# Substitutions in a nanobody against a Campylobacter PIN domain protein

The surface that the nanobody covered on this PIN domain protein from Campylobacter was formed largely by helices and loops, with nonpolar side chains set among acidic ones. All structures and binding changes described here came from a computer model's assessment of each variant, and none was measured.

Target sequence: MNRVFLDTNSLIDILIDENNSKEYDKIRGSADNIKNSRVVIEEYLEQGYTLVVNTTSITNTTYFLQDRQKIATDIVIDKISMIEEDEDLFLVVLETKQIRQKAREYARENDADYEDALQYFCAKESGCDTIITNDKNFPKLDIRLTRTNKNLENYYPNTIK

Starting nanobody: DVQLVESGGGLVQPGGSLRLSCAASGDPFSRYRMGWYRQAPGKQRELVATISIFDLTEYADSVKGRFTISRDNAKNTVYLQMNSLRPEDTAVYYCNARRTDSLGIILNYWGQGTLVTVSS

Co-folded model of the target and the binder:
Amino acid sequence: MNRVFLDTNSLIDILIDENNSKEYDKIRGSADNIKNSRVVIEEYLEQGYTLVVNTTSITNTTYFLQDRQKIATDIVIDKISMIEEDEDLFLVVLETKQIRQKAREYARENDADYEDALQYFCAKESGCDTIITNDKNFPKLDIRLTRTNKNLENYYPNTIK
Amino acid sequence: DVQLVESGGGLVQPGGSLRLSCAASGDPFSRYRMGWYRQAPGKQRELVATISIFDLTEYADSVKGRFTISRDNAKNTVYLQMNSLRPEDTAVYYCNARRTDSLGIILNYWGQGTLVTVSS
């Protein structure tokens, strides 16, 4: 069973209403970036991947859609219900005590963003072979990073050949 | 298991419009790539339009600008709005649902079709 982790921004990209993307463009870039994220993520689904997200990302995405994008509550709930109820499409990962401890240690040692570290360890503990993220500062360790922004390069573990 | 039921076909004059609907039941509709295909008498079935689970659309060149695919996940329904209809659009139109599951198995389901006749 193949698993790919979505960072919070990639999760937003597959849930956002393109008609309400104007304010999002100021934060995330253009509507082309949203479309590219959807294309890349769907390519993983076509290969039989399960999409993996952590519980904090669901909460942050809900806040963004509901409070920043002003999307009606019932529409937002329908979107996150797909994530939480479709166990073949999505796997939701809990941030355990052990995951949180590893993330704090990594963030302290590397002066790194805690949420990025948290998501990295969620991906690692759930057996993801890939993380989808456009964050240039996301941990570059033993898991492949796939970019959805065409101006960014993928990261491949052990890429010195 | 997914069951698909098309509706909205009929007889229409050239230049007219029709809206096809496809109601899905069974597995959650939101996890499927949905599509419309058509088959004219004596011809092979051909792609008309698809819409992905994240609303990416694709159209056959012959229908671009005239046809629009859309989906309503709350109603488990996919639509094909057909404008500026031509006699060559005459065909049986089929609804399709497709996905690859987490085991790598391709699941592919078809409706029974709805006839569209464009004739003066």

Residues are numbered sequentially along each chain, not by an antibody scheme.

All three of the nanobody's binding loops, the CDRs, reached the target. In CDR2, Phe54 lay against target Ile14, Arg38, Ile41, Glu42 and Leu45, accompanied by binder Ile53 and Leu56, while binder Ser52 hydrogen-bonded to target Glu42. In CDR1, Arg31 and Arg33 formed salt bridges with target Asp86 and Glu46, respectively. In CDR3, Thr100 met target Glu46, and Arg99 and Ser102 engaged target Asp88. Each variant was built on, and compared with, the best design so far, called the current lead.

## Ser52Tyr and Thr100Asn

Combining Ser52Tyr in CDR2 with Thr100Asn in CDR3 reduced predicted binding. The tyrosine rested against target Glu42 without the serine's hydrogen bond. The asparagine lost the threonine's hold on target Glu46 and only grazed Leu45 and Gly48. Binder Phe54 also exchanged packing against target Arg38 and Glu42 for Met82 and Phe90. Either substitution could have caused the decline.

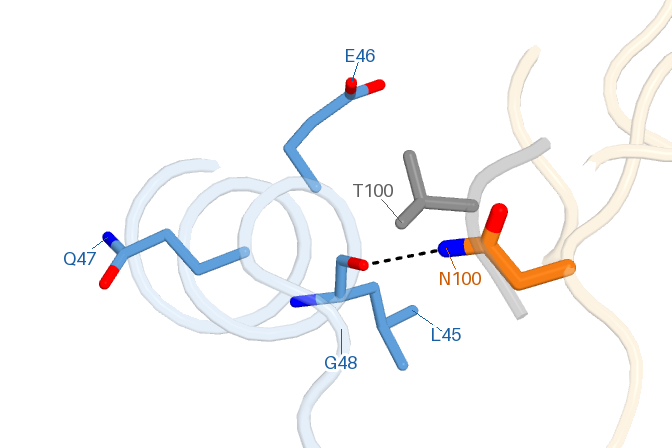
Thr100Asn is shown with the old side chain in gray, the new one in orange, and target Leu45, Glu46, Gln47 and Gly48 in blue. In every panel, a dashed line is a polar contact in that particular model; only those that persist from model to model count as bonds in the text.

## Thr100Asp

The Thr100Asp variant ranked worse than the starting design. Threonine had packed against target Glu46 and hydrogen-bonded to its backbone, whereas aspartate made only marginal contact. Binder Ser102 lost a hydrogen bond to target Asp88, although binder Arg31 gained a salt bridge there. A negative charge beside a glutamate was probably a poor match.

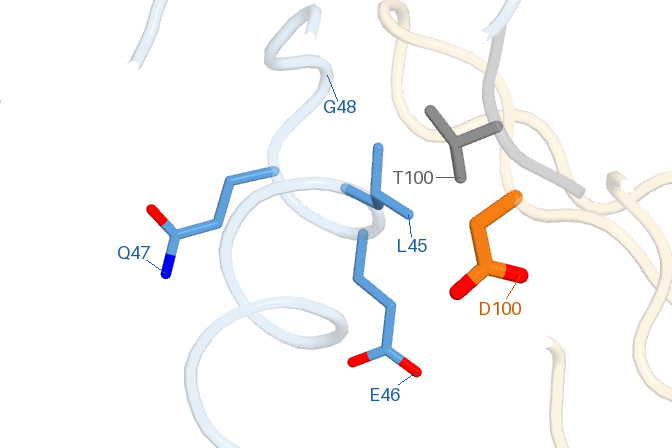
Thr100Asp is shown beside target Leu45, Glu46, Gln47 and Gly48.

## Leu56Thr and Thr100Gly

The calculation disfavored Leu56Thr together with Thr100Gly. The CDR2 leucine had spanned Lys35, Arg38 and Val39 on a target helix, but the shorter threonine scarcely reached Arg38. Glycine, having no side chain to pack, met target Glu46 through a hydrogen bond between backbones. The nanobody also shifted, gaining some CDR1 contacts but losing its salt bridges to target Asp86 and Asp88. Lost packing at either position may have contributed.

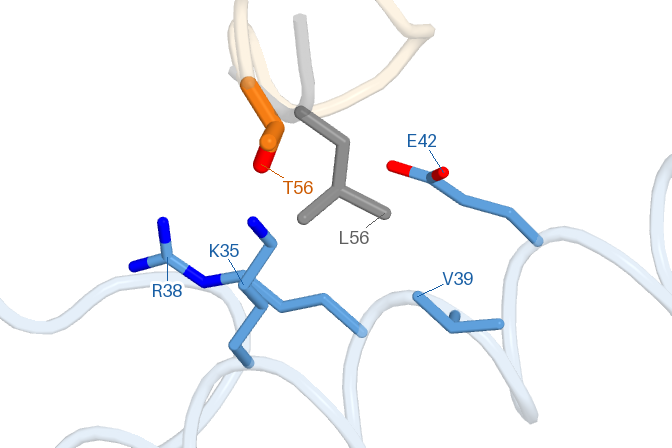
Leu56Thr is shown with target Lys35, Arg38, Val39 and Glu42.

## Arg99Ser

Arg99Ser in CDR3 left predicted binding essentially unchanged. The arginine's salt bridge to target Asp88 disappeared, and serine found no lasting contact. Meanwhile, binder Arg31 moved its salt bridge from target Asp86 to Asp88, which may have compensated. A salt bridge visible in a model can thus be dispensable. The starting design remained the current lead.

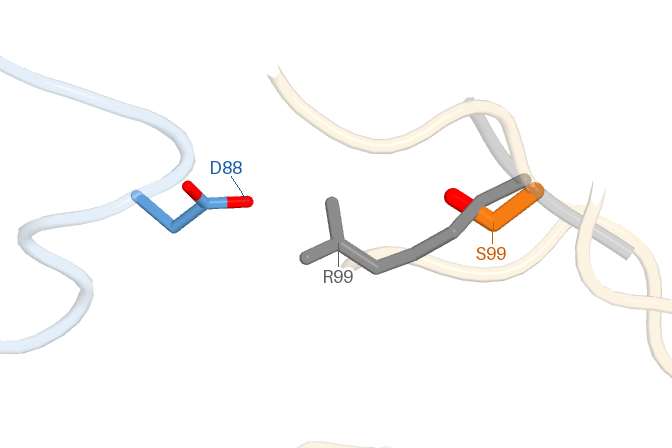
Arg99Ser is shown with target Asp88.

## Phe54His

With Phe54His, the modelled interface deteriorated sharply. Phenylalanine had nestled among target Ile14, Ile41 and Leu45 and against Arg38 and Glu42, with its backbone hydrogen-bonded to the last two. The variant could not be placed reliably on the target, so its contacts were unknown. Histidine is aromatic too, but it is smaller and more polar, and probably suited this largely nonpolar site poorly.

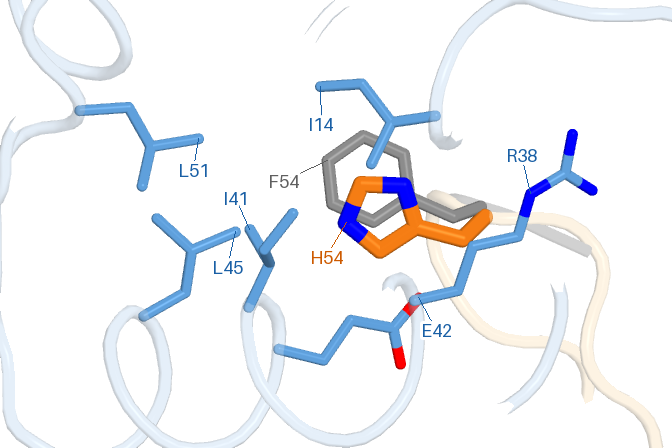
Phe54His is laid onto the earlier design's pose, among target Ile14, Arg38, Ile41, Glu42, Leu45 and Leu51.

## Thr100Val

Thr100Val improved predicted binding and was carried forward. Valine resembles threonine in shape, with a methyl group replacing the hydroxyl. It kept the packing against target Glu46 without the hydrogen bond, and binder Arg31 gained contact with target Leu89. Considered alongside the asparagine, aspartate and glycine variants, this suggested that compact, branched packing mattered more here than hydrogen bonding.

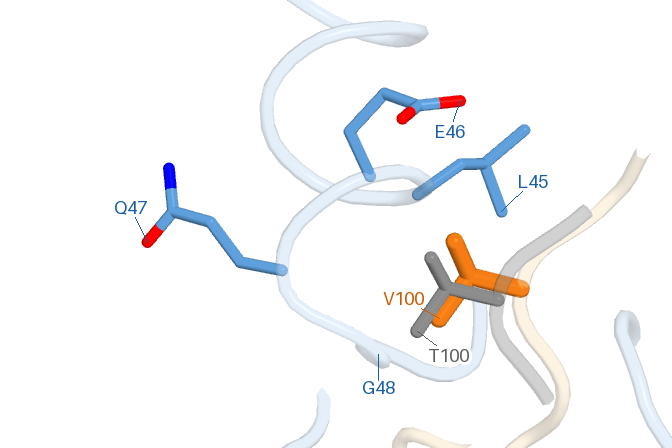
Thr100Val is shown beside target Leu45, Glu46, Gln47 and Gly48.

## Phe54Ser

Introduced into the new lead, Phe54Ser ranked far worse. In that lead, the phenylalanine ring touched target Leu51 and Phe90 as well as its earlier partners. With serine, the model found no trustworthy binding arrangement. A small polar side chain presumably could not replace the ring's broad nonpolar surface.

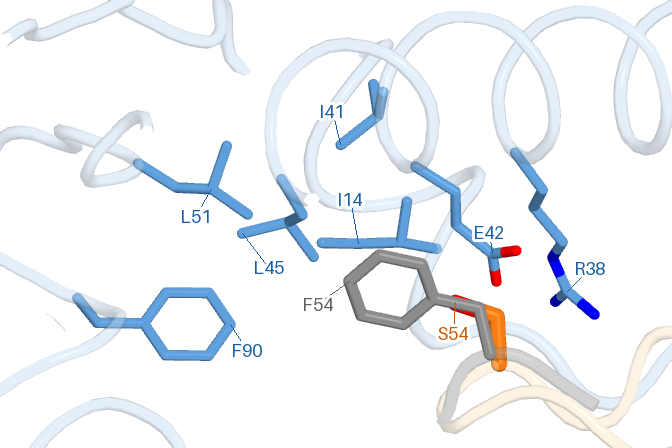
Phe54Ser is laid onto the earlier design's pose, with target Ile14, Arg38, Ile41, Glu42, Leu45, Leu51 and Phe90.

## Ser30Tyr

Ser30Tyr in CDR1 was favored by the calculation. Serine had only brushed target Met82, whereas tyrosine lay against Met82, Asp86 and Leu89 and hydrogen-bonded to Asp86. A ring tipped with a hydroxyl seemed well suited to this mixed nonpolar and acidic patch. Tyr30 joined Val100 in the current lead.

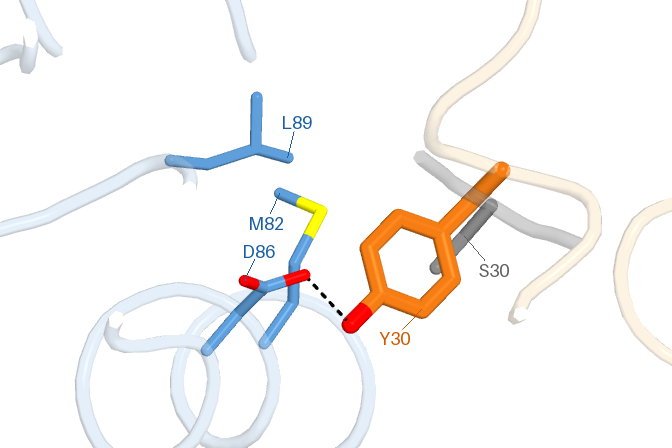
Ser30Tyr is shown with target Met82, Asp86 and Leu89.

## Ser52Arg

Predicted binding fell steeply with Ser52Arg. In place of the serine's hydrogen bond to target Glu42, arginine packed against that residue and formed a salt bridge, while binder Arg33 lost the bridge it had made to the same glutamate in the current lead. The new charge pair therefore only replaced an existing one. The contacts did not explain so large a decline, though the bulk of arginine may have been hard to accommodate.

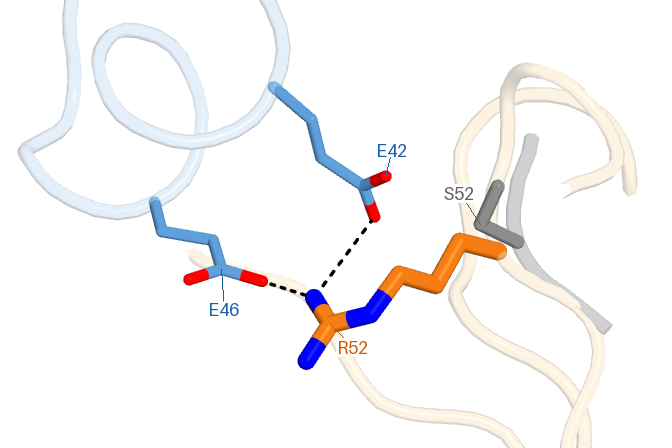
Ser52Arg is shown with target Glu42 and Glu46.

## Pro28Lys and Asp101Asn

The modelled interface improved with Pro28Lys in CDR1 and Asp101Asn in CDR3, and both were kept. Proline had made no consistent contact, and lysine only skimmed target Glu85 and Asp86. Asparagine, like the aspartate before it, lightly touched target Gly48 and Asp88. Binder Arg33 lost its salt bridge to target Glu42, so direct contacts offered little explanation. Both substitutions made the binder more positive near acidic target residues, a plausible benefit, but neither was tested alone.

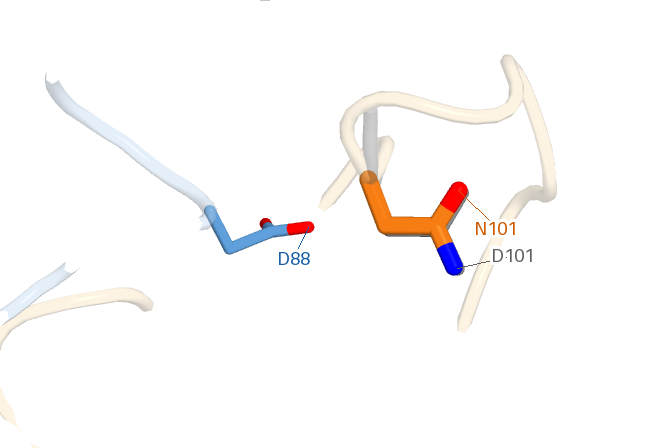
Asp101Asn is shown near target Asp88.

## Tyr30Ile

Tyr30Ile ranked worse than the current lead. Isoleucine retained contact with target Met82 but gave up the packing against Asp86 and Leu89 and the hydrogen bond to Asp86. Nonpolar character alone apparently could not replace the reach and hydroxyl of tyrosine.

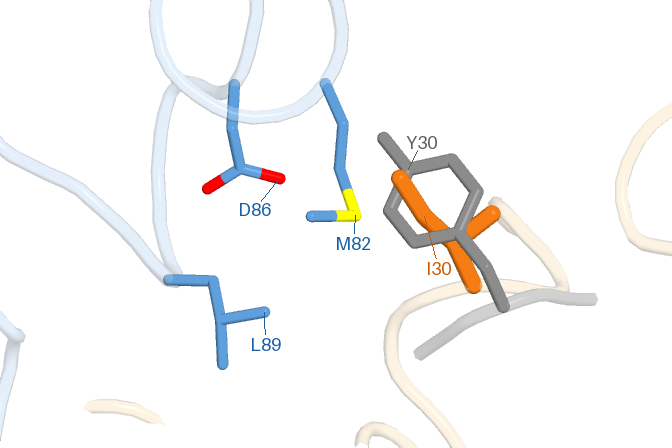
Tyr30Ile is shown with target Met82, Asp86 and Leu89.

## Tyr30Leu and Asn101Leu

Pairing Tyr30Leu with Asn101Leu greatly reduced predicted binding. Of the tyrosine's contacts, Leu30 preserved only a faint touch on target Met82, while Leu101 pressed a nonpolar group against the charged target Asp88. Salt bridges rearranged, and binder Ile53 and Phe54 lost packing with target Leu45 and Ile41, respectively. The preceding variant suggested that removing tyrosine contributed, but the share due to each leucine was unresolved.

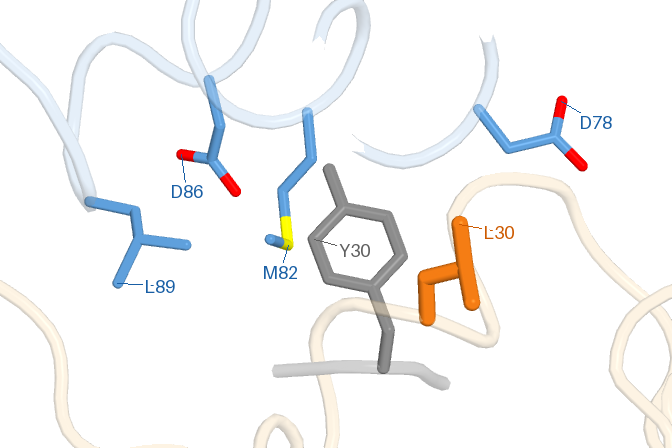
Tyr30Leu is shown with target Asp78, Met82, Asp86 and Leu89.

## Ser102Thr

Ser102Thr in CDR3 was disfavored by the calculation. Serine had hydrogen-bonded to target Asp88 through both backbone and side chain. Threonine made neither bond, sitting loosely near target Met1, Gly48, Thr50 and Asp88. Although it retained a hydroxyl, its extra methyl group may have disturbed the bonding geometry. New salt bridges from binder Arg31 to target Asp88 and from binder Arg33 to target Glu42 did not make up the difference.

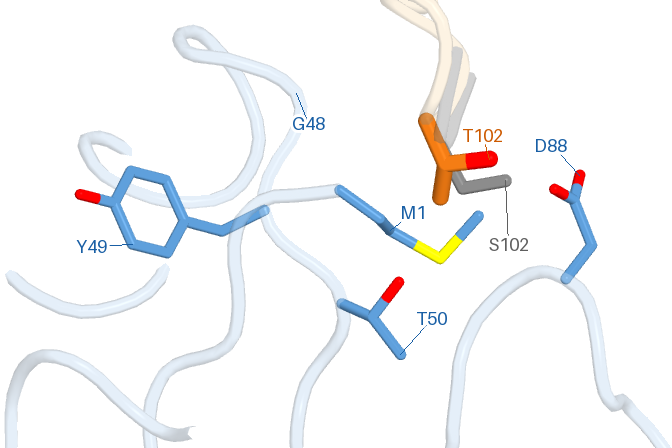
Ser102Thr is shown with target Met1, Gly48, Tyr49, Thr50 and Asp88.

## Arg31Asn and Ser102Val

The variant carrying Arg31Asn and Ser102Val ranked far worse. The CDR1 asparagine still touched target Leu89, but offered Asp86 a hydrogen bond instead of a salt bridge. Valine, which lacks a hydroxyl, lost both of the serine's hydrogen bonds to target Asp88, and binder Leu56 lost contact with target Glu42. Poorer pairing with both aspartates was a likely cause, though the two effects could not be separated.

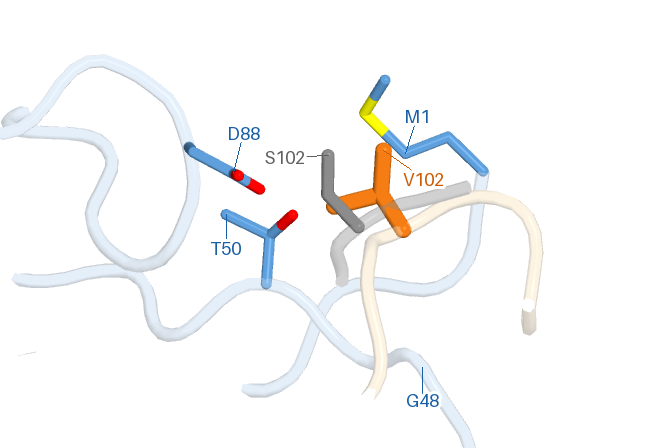
Ser102Val is shown with target Met1, Gly48, Thr50 and Asp88.

## Ser52Ile

Ser52Ile caused a large deterioration in the modelled interface. Isoleucine packed against target Arg38 and Glu42 but could not supply the serine's hydrogen bond. Its CDR2 neighbors Ile53, Phe54 and Leu56 lost packing with target Leu45, Glu42 and Val39, respectively. Tyrosine, arginine and isoleucine had now all appeared here in disfavored variants, suggesting that the position had little room for a larger side chain.

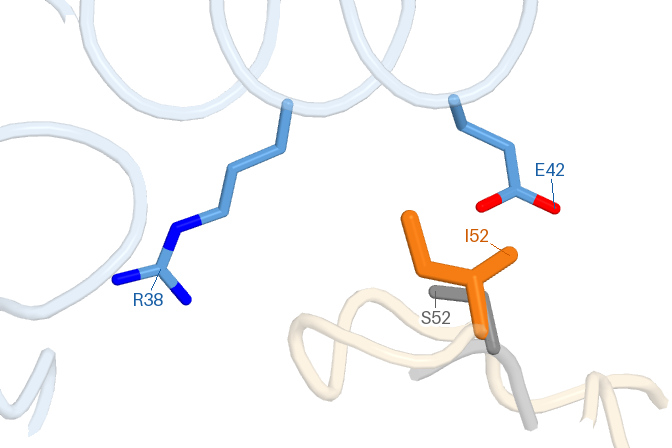
Ser52Ile is shown with target Arg38 and Glu42.

## Arg31Asn and Phe54Trp

The calculation strongly disfavored Arg31Asn combined with Phe54Trp. Asparagine again replaced the salt bridge to target Asp86 with a hydrogen bond, this time also losing contact with Leu89, while binder Lys28 gained a bridge to Asp86. Tryptophan stayed in the phenylalanine's site and reached target Leu51 and Phe90, but lost the packing and backbone hydrogen bond with Glu42. Binder Leu56 also parted from that glutamate. The larger ring may have displaced CDR2, but neither substitution was examined alone.

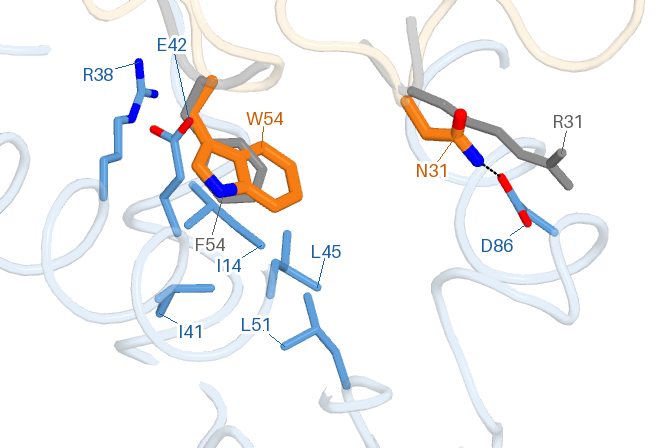
Phe54Trp and Arg31Asn are shown with target Ile14, Arg38, Ile41, Glu42, Leu45, Leu51 and Asp86.

## The final design

The best design carried Pro28Lys, Ser30Tyr, Thr100Val and Asp101Asn. It ranked far better than the starting nanobody, and its interface was predicted with confidence.

Final nanobody: DVQLVESGGGLVQPGGSLRLSCAASGDKFYRYRMGWYRQAPGKQRELVATISIFDLTEYADSVKGRFTISRDNAKNTVYLQMNSLRPEDTAVYYCNARRVNSLGIILNYWGQGTLVTVSS

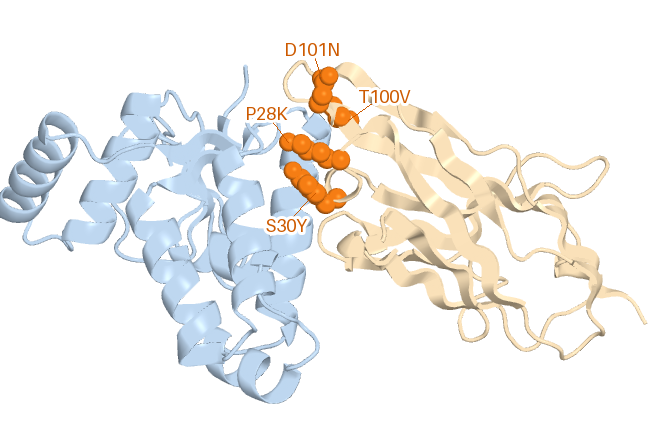
The whole final complex is shown with the target in pale blue, the binder in pale orange, and side chains that differ from the start as orange spheres.

## What this target wanted from a binder

The predictions favored phenylalanine at binder position 54, set into the nonpolar site around target Ile14, Ile41 and Leu45. Binder Ile53 and Leu56 packed alongside it, and a small serine at 52 hydrogen-bonded to target Glu42. Elsewhere, the calculation preferred tyrosine at 30 to span target Met82, Asp86 and Leu89, valine at 100 against target Glu46, and serine at 102 to hydrogen-bond with target Asp88.

Positive charge appeared to suit the acidic surroundings. In the final model, binder Arg31 paired with target Asp86, binder Arg33 and Arg98 with target Glu46, and binder Arg99 with target Asp88, although Arg99 had been replaceable in the starting design. Binder Lys28 and Asn101 were favored as a pair, while both variants that removed Arg31 ranked far worse but carried a second substitution.

The predictions argued against smaller, polar side chains at 54, bulk at 52 even with a complementary charge, aspartate at 100, aliphatic replacements for Tyr30, and branching at 102. Overall, they favored added packing and charge where the existing CDR2 fit and the hydrogen bonds of both serines were preserved.